The target is a pyridoxamine 5'-phosphate oxidase family protein from Actinomycetota.

Target sequence: MAQVVGEEIPDVVTATFDGTDLERKLGLGFVMVTVDPDGQARPCMVSAGEMLVLDRRTIRLGLWSGTSTSRNLAAGSAVLFCHVAEGVVYYLRGHARSLAADPEARLDCFELRVERVETDAHEGLPVTSGITFTVVDPDPPAVLAMWERQLAVIRAAS

Starting minibinder: GMSELFDFLMVVDINSDEDLEKLRKIIIEVLGMDEKNAPSIEEIRQAMDDPQPYIFVLWLYQYKKS

Modelled complex:
Amino acid sequence: MAQVVGEEIPDVVTATFDGTDLERKLGLGFVMVTVDPDGQARPCMVSAGEMLVLDRRTIRLGLWSGTSTSRNLAAGSAVLFCHVAEGVVYYLRGHARSLAADPEARLDCFELRVERVETDAHEGLPVTSGITFTVVDPDPPAVLAMWERQLAVIRAAS
Amino acid sequence: GMSELFDFLMVVDINSDEDLEKLRKIIIEVLGMDEKNAPSIEEIRQAMDDPQPYIFVLWLYQYKKS
């Protein structure tokens, strides 16, 4: 059952999205949920290369321009971000605003303000893993280079 | 190579059929696909809509293997 624990981003979430140690994060996925114009929940997945925690309540994120999730964020949708760690699911809730970013990059940048943090687990049944990917033949150097470029766009956004 | 693909993913307009055709050509060349077995631009658009660039590339790699 979800329980409110505060308004500040947990340290473990910050460590995931601190723009460092990216190679160790390649296999991890995280669900972010927004609300479509018709009121339906819309999930998407983000990785360590698309989000950056800036302080205890602020996350920057970059999404492909023109996607449904990007449009939902630009329209002021409520946001729910999920992160498994420490035996629980952390739910981070808030709203985002659009940032100006490099016009040549097709990456819509947003600043998510975290307004509520909750944990979810059942007593005696700790959550053991989040979303992970197994890939047959990844190209880690190319992915890491792309992530570094995305994070550079995100850091420069205003 | 793969760096060419990733470079274009940083600038592709997913709402442009022209850009998606360019992306499809790059995918075919870089991943060595037969054109008739490569994803259509509509399949590419759908795959890009909610995954992010990294997850899209993982999808392409599995598509090539299938």

All structures here are computer models, and all effects on binding are predicted from them rather than measured.

Trial 1 makes D7P+M10Y+P53A in the starting design, the first incumbent. Binder Asp7 forms a salt bridge with target Arg149, Met10 shares a backbone hydrogen bond with target Arg106, and Pro53 rests against target Glu50, Trp64, Met146 and Gln150. The combination seems to diminish predicted affinity sharply. No reliable bound arrangement emerges. A proline within the first helix could distort it, but the three effects cannot be separated.

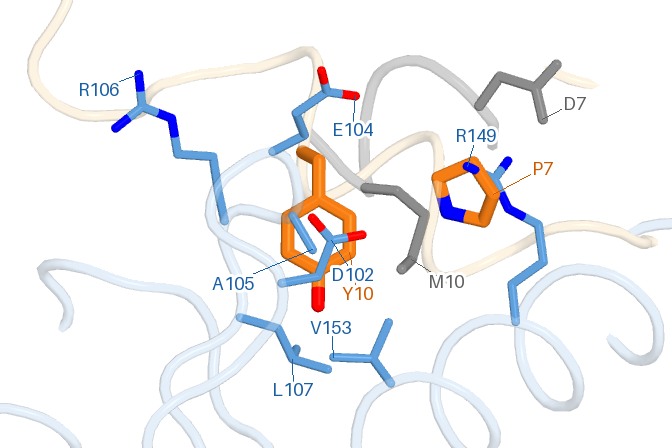
M10Y and D7P overlaid on the incumbent's pose near target Arg106 and Arg149, with old side chains gray, new ones orange and target residues blue. Here and below, any dashes link polar atoms that lie close in one sampled model; the discussion ignores those that don't recur across predictions.

Trial 2 is V12Q+P53F. Binder Val12 only grazes target Arg106, while Pro53 starts the fourth helix beside target Trp64 and Met146. With this pair, the modelled complex seems far more loosely bound. Its geometry is uncertain, though a phenyl ring may be too large for the space proline occupies.

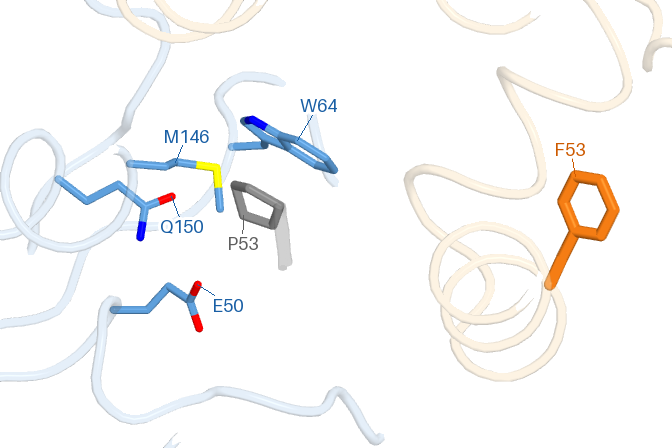
P53F overlaid on the incumbent's pose among target Glu50, Trp64, Met146 and Gln150.

Trial 3 is Y54L+I55F. Binder Tyr54 hydrogen-bonds to the backbone of target Leu26 and touches Val143 and Trp147; binder Ile55 meets target Met45 and Phe133. Predicted affinity afterward is about unchanged, and the incumbent stays. Leu54 gives up the hydrogen bond and shifts toward target Phe133, Val135 and Pro138, while Phe55 adds target Val46 and Ser47. The new packing may offset what is lost.

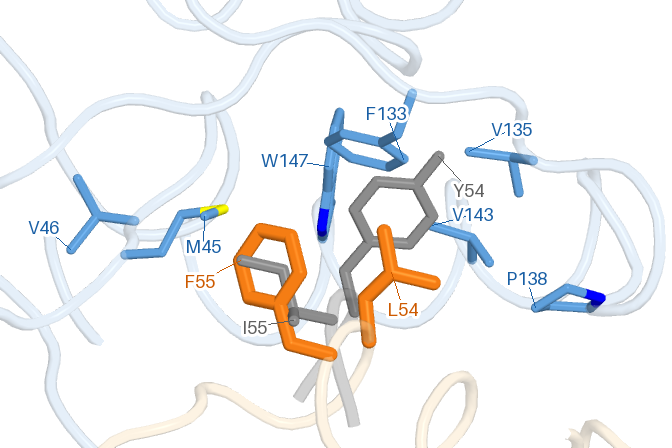
Y54L and I55F beside target Met45, Phe133, Pro138 and Trp147.

Trial 4 is I14A+F56H+Q62G. Binder Ile14 lies against target Gly66 and Thr67, Phe56 against target Trp64, and Gln62 has no lasting partner. Against the incumbent, the variant loses heavily on predicted affinity and cannot be placed with confidence. Histidine may cover the tryptophan less well, and glycine may loosen the fourth helix.

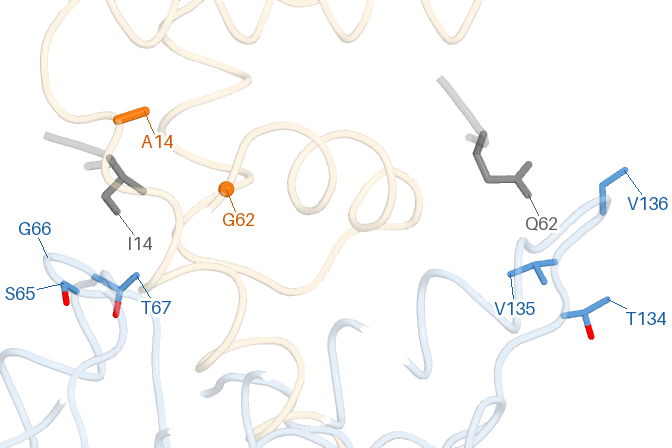
I14A and Q62G overlaid on the incumbent's pose, with target Gly66, Thr67 and Val136.

Trial 5 is L9Y+I14N. Binder Leu9 meets target Trp64 through packing and a backbone hydrogen bond, and Ile14 covers target Gly66 and Thr67. The computed outcome is a binder likely looser than the incumbent. Its position is unresolved, so crowding of target Trp64 by the larger tyrosine is only a possibility.

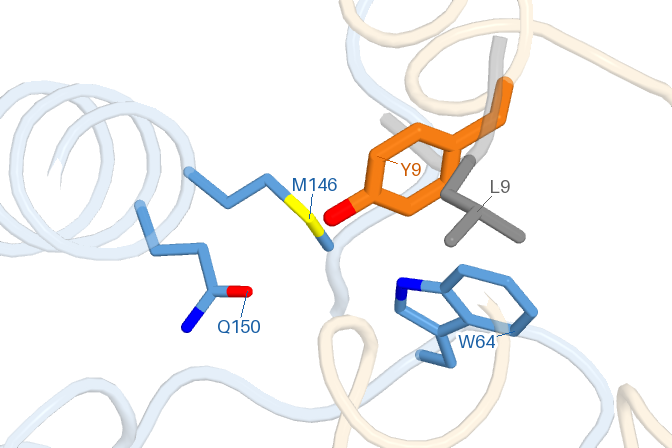
L9Y near target Trp64, Met146 and Gln150.

Trial 6 is P53E+Y54F+Y61L, all in the binder's fourth helix. Pro53 adjoins target Glu50, Tyr54 bonds to target Leu26, and Tyr61 leans on target Asp137. With these substitutions in place, the binder is predicted to underperform the incumbent. No dependable pose results. Glu53 could be repelled by target Glu50, and Phe54 has no hydroxyl to offer the target backbone.

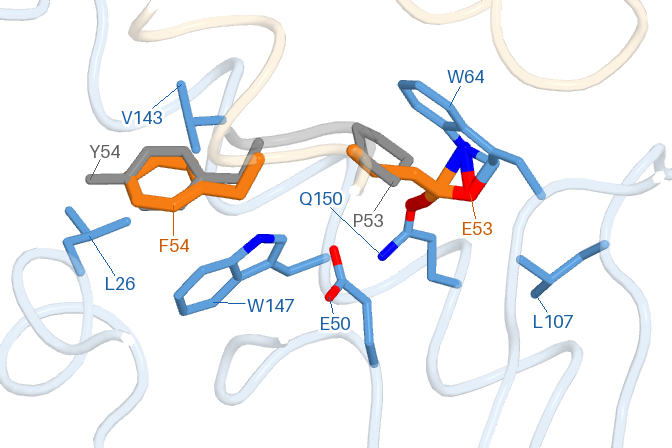
Y54F and P53E with target Leu26, Glu50, Trp64 and Trp147.

Trial 7 is M48F+P53E, at binder positions that both touch target Trp64. The pair seems to diminish predicted affinity. The new contacts are again uncertain. Glu53 is shared with the previous trial, which fits a penalty for burying an acid near target Glu50, although the bulk of Phe48 may contribute.

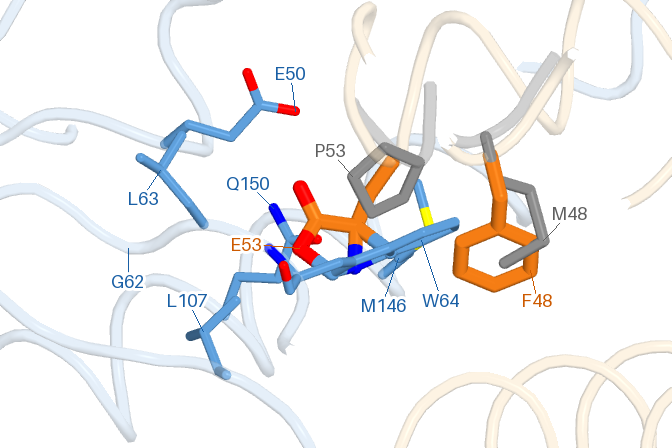
P53E and M48F around target Glu50, Leu63 and Trp64.

Trial 8 is I14S+K65T. Binder Ile14 sits on target Gly66 and Thr67, and Lys65 brushes target Val136. The modelled complex seems about as tightly bound, so neither substitution is kept. Ser14 only skims target Arg106 and Thr65 has no steady partner, but binder Tyr54 gains target Gly27 and Glu50, and binder Val57 reaches target Met146. Either the isoleucine contributes little or these gains compensate.

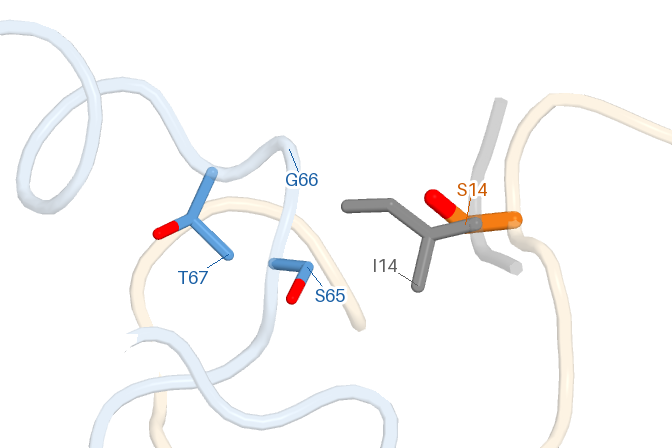
I14S beside target Ser65, Gly66 and Thr67.

Trial 9 is D50Y+F56Y. Binder Asp50 forms a salt bridge with target Arg42, hydrogen-bonds to Thr69 and touches Cys44; binder Phe56 lies on target Trp64. Predicted affinity for the target is reduced. The model settles on no clear arrangement, leaving the lost charge, the bulk of Tyr50 and the hydroxyl of Tyr56 as possible causes.

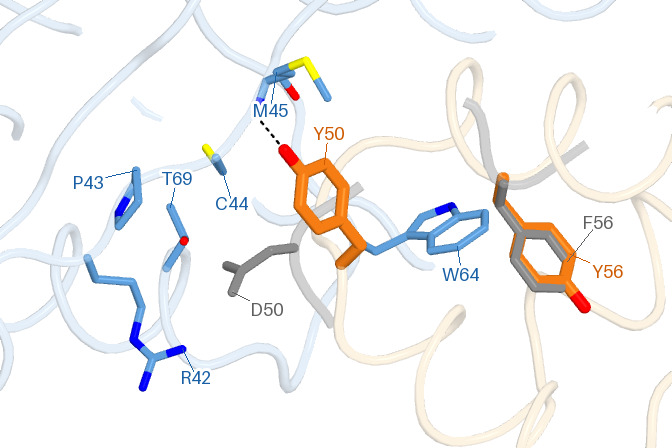
D50Y and F56Y with target Arg42, Cys44, Trp64 and Thr69.

Trial 10 is I14N+D50Q, replacing the binder's isoleucine on target Gly66 and Thr67 and its acid facing target Arg42. The variant roughly ties the incumbent on predicted affinity and is set aside. Gln50 loses the salt bridge, while Asn14 and the backbone of binder Val12 hydrogen-bond to target Arg106. The bridge therefore looks replaceable, and the tolerance of Asn14 here casts suspicion on Tyr9 in trial 5.

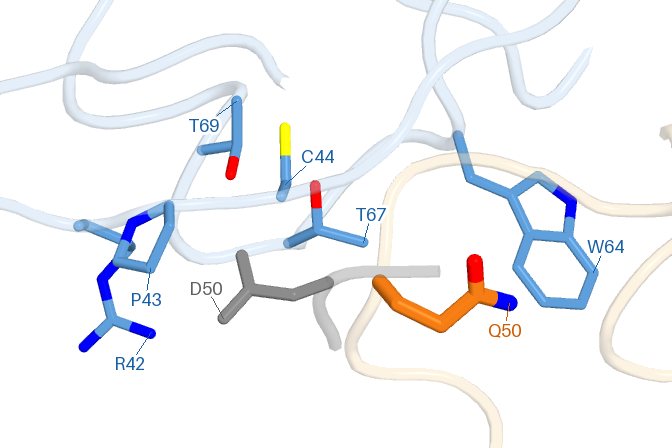
D50Q near target Arg42, Trp64, Thr67 and Thr69.

Trial 11 is V12M+D50E+Q62K. Binder Val12 grazes target Arg106, Asp50 engages target Arg42 and Thr69, and Gln62 makes no steady contact. The computed outcome is a binder likely on par with the incumbent, which stays. Glu50 keeps the bond to target Thr69 but not the salt bridge, and Met12 and Lys62 add nothing evident. New hydrogen bonds elsewhere, to target Gly66 and Asp137, may balance the losses.

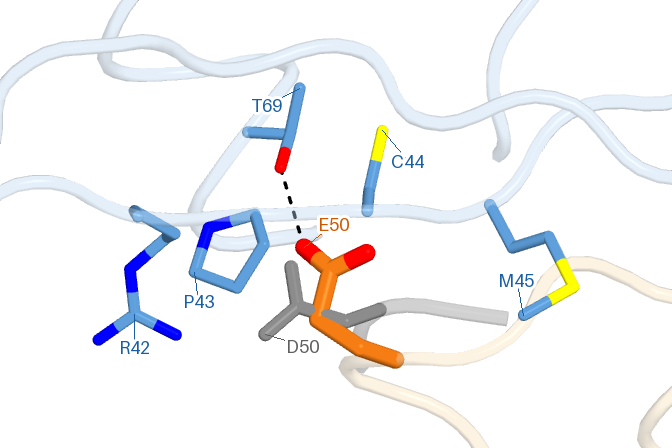
D50E beside target Arg42, Cys44 and Thr69.

Trial 12 is S3A+Y61K. Binder Ser3 has no regular partner, and Tyr61 rests on target Asp137. With this pair in place, the binder is predicted to outbind the incumbent, and replaces it. Lys61 lies along target Val136 and Pro138, and Ala3 brushes target Ala142. Binder Met10 and Leu58 also pick up target Met146 and Pro138, respectively. Alanine may steady the first helix and flexible lysine may follow the target loop better, but neither is tested alone.

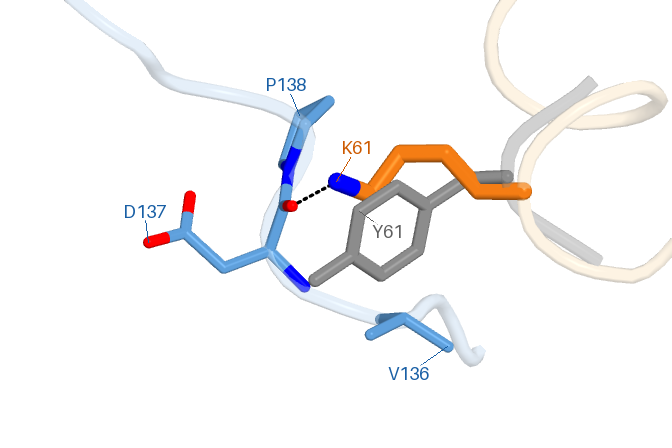
Y61K against target Val136, Asp137 and Pro138.

Trial 13 adds M10N+Y54L to the new incumbent. Binder Met10 bonds to the backbone of target Arg106 and contacts Met146 and Gln150; binder Tyr54 sits among target Leu26, Ser47, Val143 and Trp147. The pair seems to diminish predicted affinity greatly. Asn10 makes only glancing contacts, Leu54 retains just target Val143, and binder Leu9 loses its hydrogen bond to target Trp64. The smaller side chains probably leave nonpolar surface uncovered.

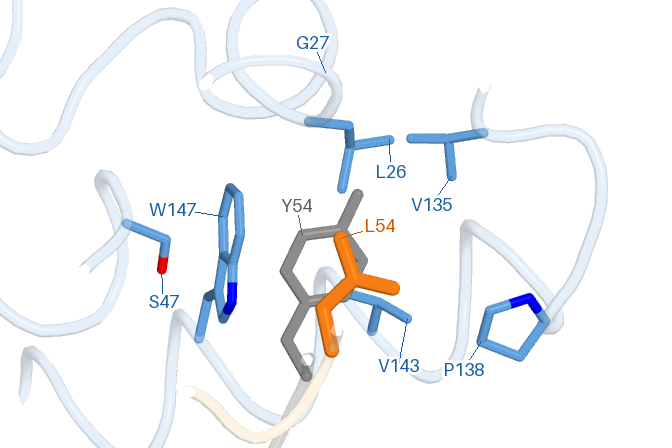
Y54L among target Leu26, Ser47, Val143 and Trp147.

Trial 14 is M10N+I14Y+K61Y. Binder Met10 touches target Met146 and Gln150, Ile14 touches target Thr67, and Lys61 spans target Val136 and Pro138. The modelled complex seems much more loosely bound. Tyr14 covers target Gly66 and Thr67, and Tyr61 bonds to the backbone of target Asp137, but Asn10 contacts only target Arg149 and lacks the bond to Arg106. As in trial 13, losing methionine is a plausible cause.

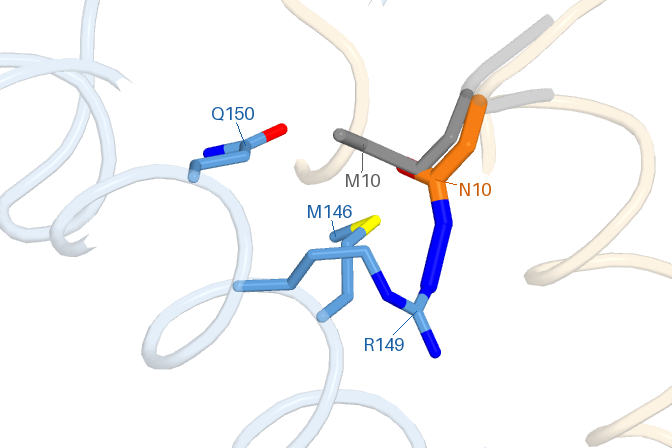
M10N beside target Met146, Arg149 and Gln150.

Trial 15 is M10N+I14Y, changing the same binder residues at target Met146, Gln150 and Thr67 while leaving Lys61 alone. Predicted affinity is again strongly reduced, and no trustworthy pose appears. The reversal at position 61 is thus unnecessary for a large loss. Asparagine, short, polar and poorly suited to helices, remains a suspect, though it is never tried alone.

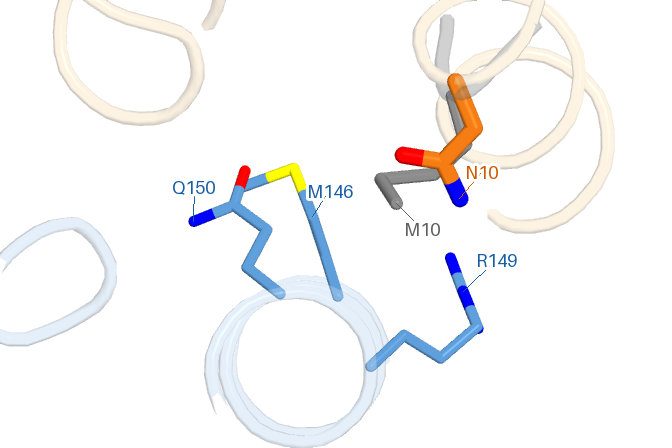
M10N with target Met146, Arg149 and Gln150.

Trial 16 is M48L+Y54F+I55D. Binder Met48 touches target Trp64, Tyr54 bonds to target Leu26, and Ile55 nestles against target Met45 and Phe133. Against the incumbent, the variant loses by a wide margin on predicted affinity. Its contacts cannot be assigned, but placing aspartate on a nonpolar patch is likely costly, and the missing tyrosine hydroxyl may add to that.

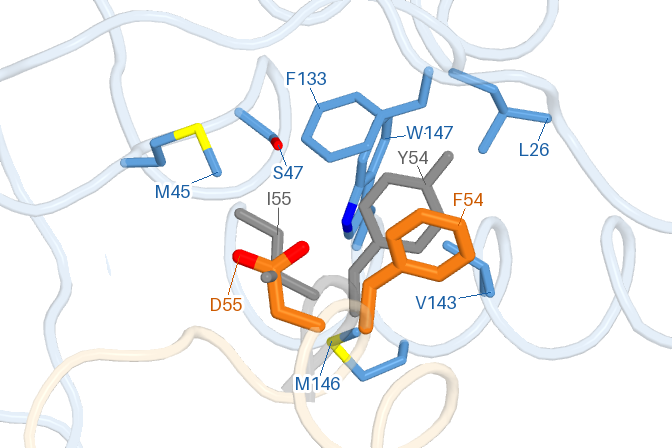
Y54F and I55D near target Leu26, Met45, Phe133 and Trp147.

Trial 17 is Y54I+I55F+K61Y. Binder Tyr54 reaches target Leu26 and Trp147, Ile55 meets target Met45 and Phe133, and Lys61 meets target Val136 and Pro138. The computed outcome is a binder likely far looser than the incumbent. Phe55 spreads onto target Val46 and Ser47, but Ile54 touches only target Phe133 and Val143. Tyr61 trades target Val136 for Asp137, and binder Met2 leaves target Asp139. Removing both Tyr54 and Lys61 may outweigh the extra packing.

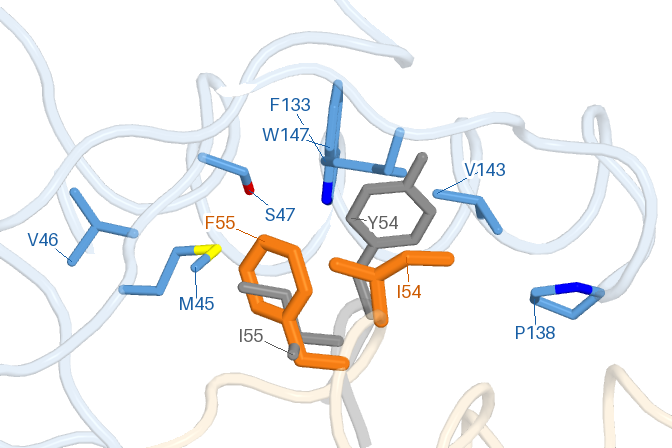
Y54I and I55F with target Met45, Val46, Phe133 and Val143.

Trial 18 is V12I+Y54L+I55F. Binder Val12 skims target Arg106, Tyr54 bonds to target Leu26, and Ile55 lies on target Met45 and Phe133. With these in place, the binder is predicted to underperform the incumbent severely, and its placement is unreliable. Y54L+I55F ties in trial 3, so Ile12 or the changed incumbent may matter; the contacts do not explain the difference.

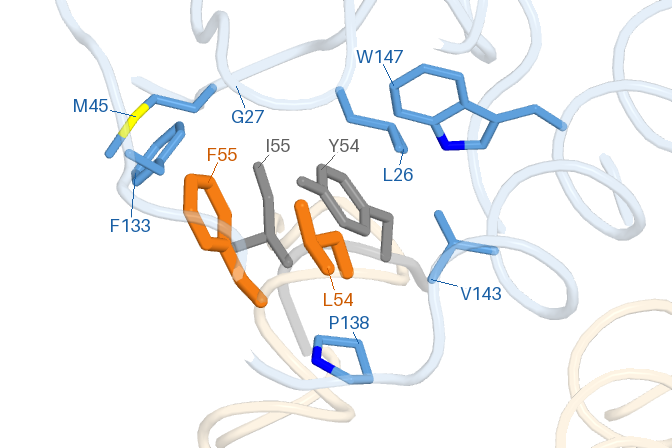
Y54L and I55F near target Leu26, Met45, Phe133 and Trp147.

Trial 19 is I14Y+K36S+P51H, all in binder loops. Ile14 touches target Thr67, Lys36 has no steady partner, and Pro51 just brushes target Trp64. The combination seems to enhance predicted affinity greatly and becomes the incumbent. Tyr14 covers target Gly66 and Thr67, His51 lies against target Met45, and Ser36 stays unengaged. Binder Gln52 gains contact with target Cys44 and a backbone hydrogen bond to target Met45, while binder Asp50 releases target Arg42, Cys44 and Thr69. Replacing proline may free the loop to pair with the target strand, although no substitution can be credited alone.

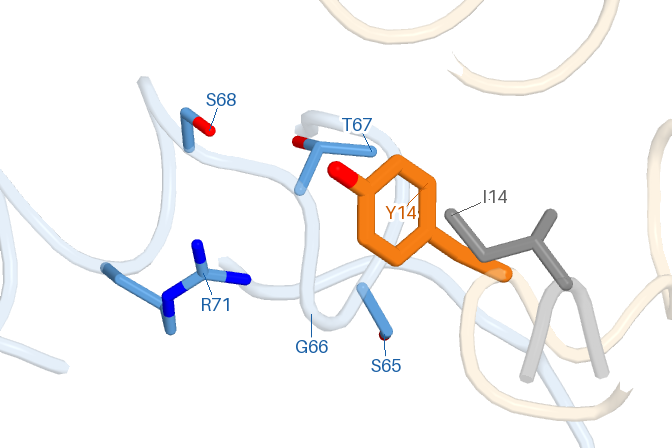
I14Y beside target Gly66, Thr67, Ser68 and Arg71.

The best design overall carries S3A+I14Y+K36S+P51H+Y61K and is predicted to bind far more tightly than the start, with a confidently modelled interface.

Final sequence: GMAELFDFLMVVDYNSDEDLEKLRKIIIEVLGMDESNAPSIEEIRQAMDDHQPYIFVLWLKQYKKS

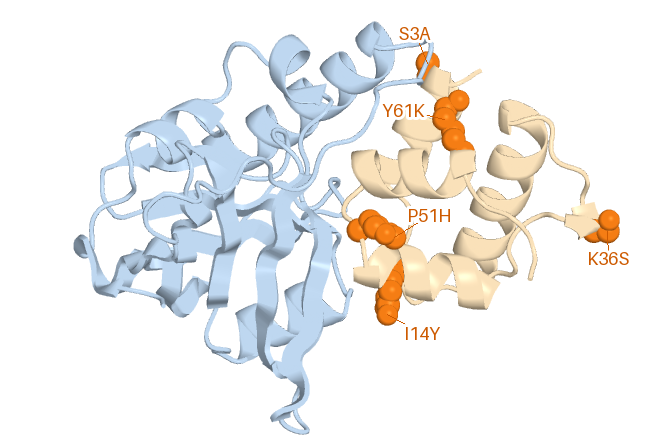
The whole final complex, with the target pale blue, the binder pale orange and the side chains that differ from the start as orange spheres.

The predictions favor a binder that covers this target's nonpolar patches. In the first helix, that means Phe6 and a long, nonpolar Met10 against the target helix around Met146, with acidic Asp7 facing target Arg149. Binder Leu9, Met48, compact Pro53 and aromatic Phe56 surround target Trp64. Tyr54 offers both a ring for target Val143 and Trp147 and a hydrogen bond to target Leu26, while a hydrophobic residue at binder position 55 suits target Met45 and Phe133.

At the edges, the predictions favor Ala3 together with Lys61, and Tyr14 together with Ser36 and His51, where the binder backbone flanking His51 pairs with target Met45. Binder position 14 can also accept small polar residues, and the salt bridge from Asp50 appears dispensable.

The changes to avoid, all inferred from combined substitutions, are proline within the first helix, asparagine at position 10, an acid at 55, and replacement of Pro53 or the other nonpolar residues around target Trp64. Variants lacking Tyr54 at best tie on predicted affinity.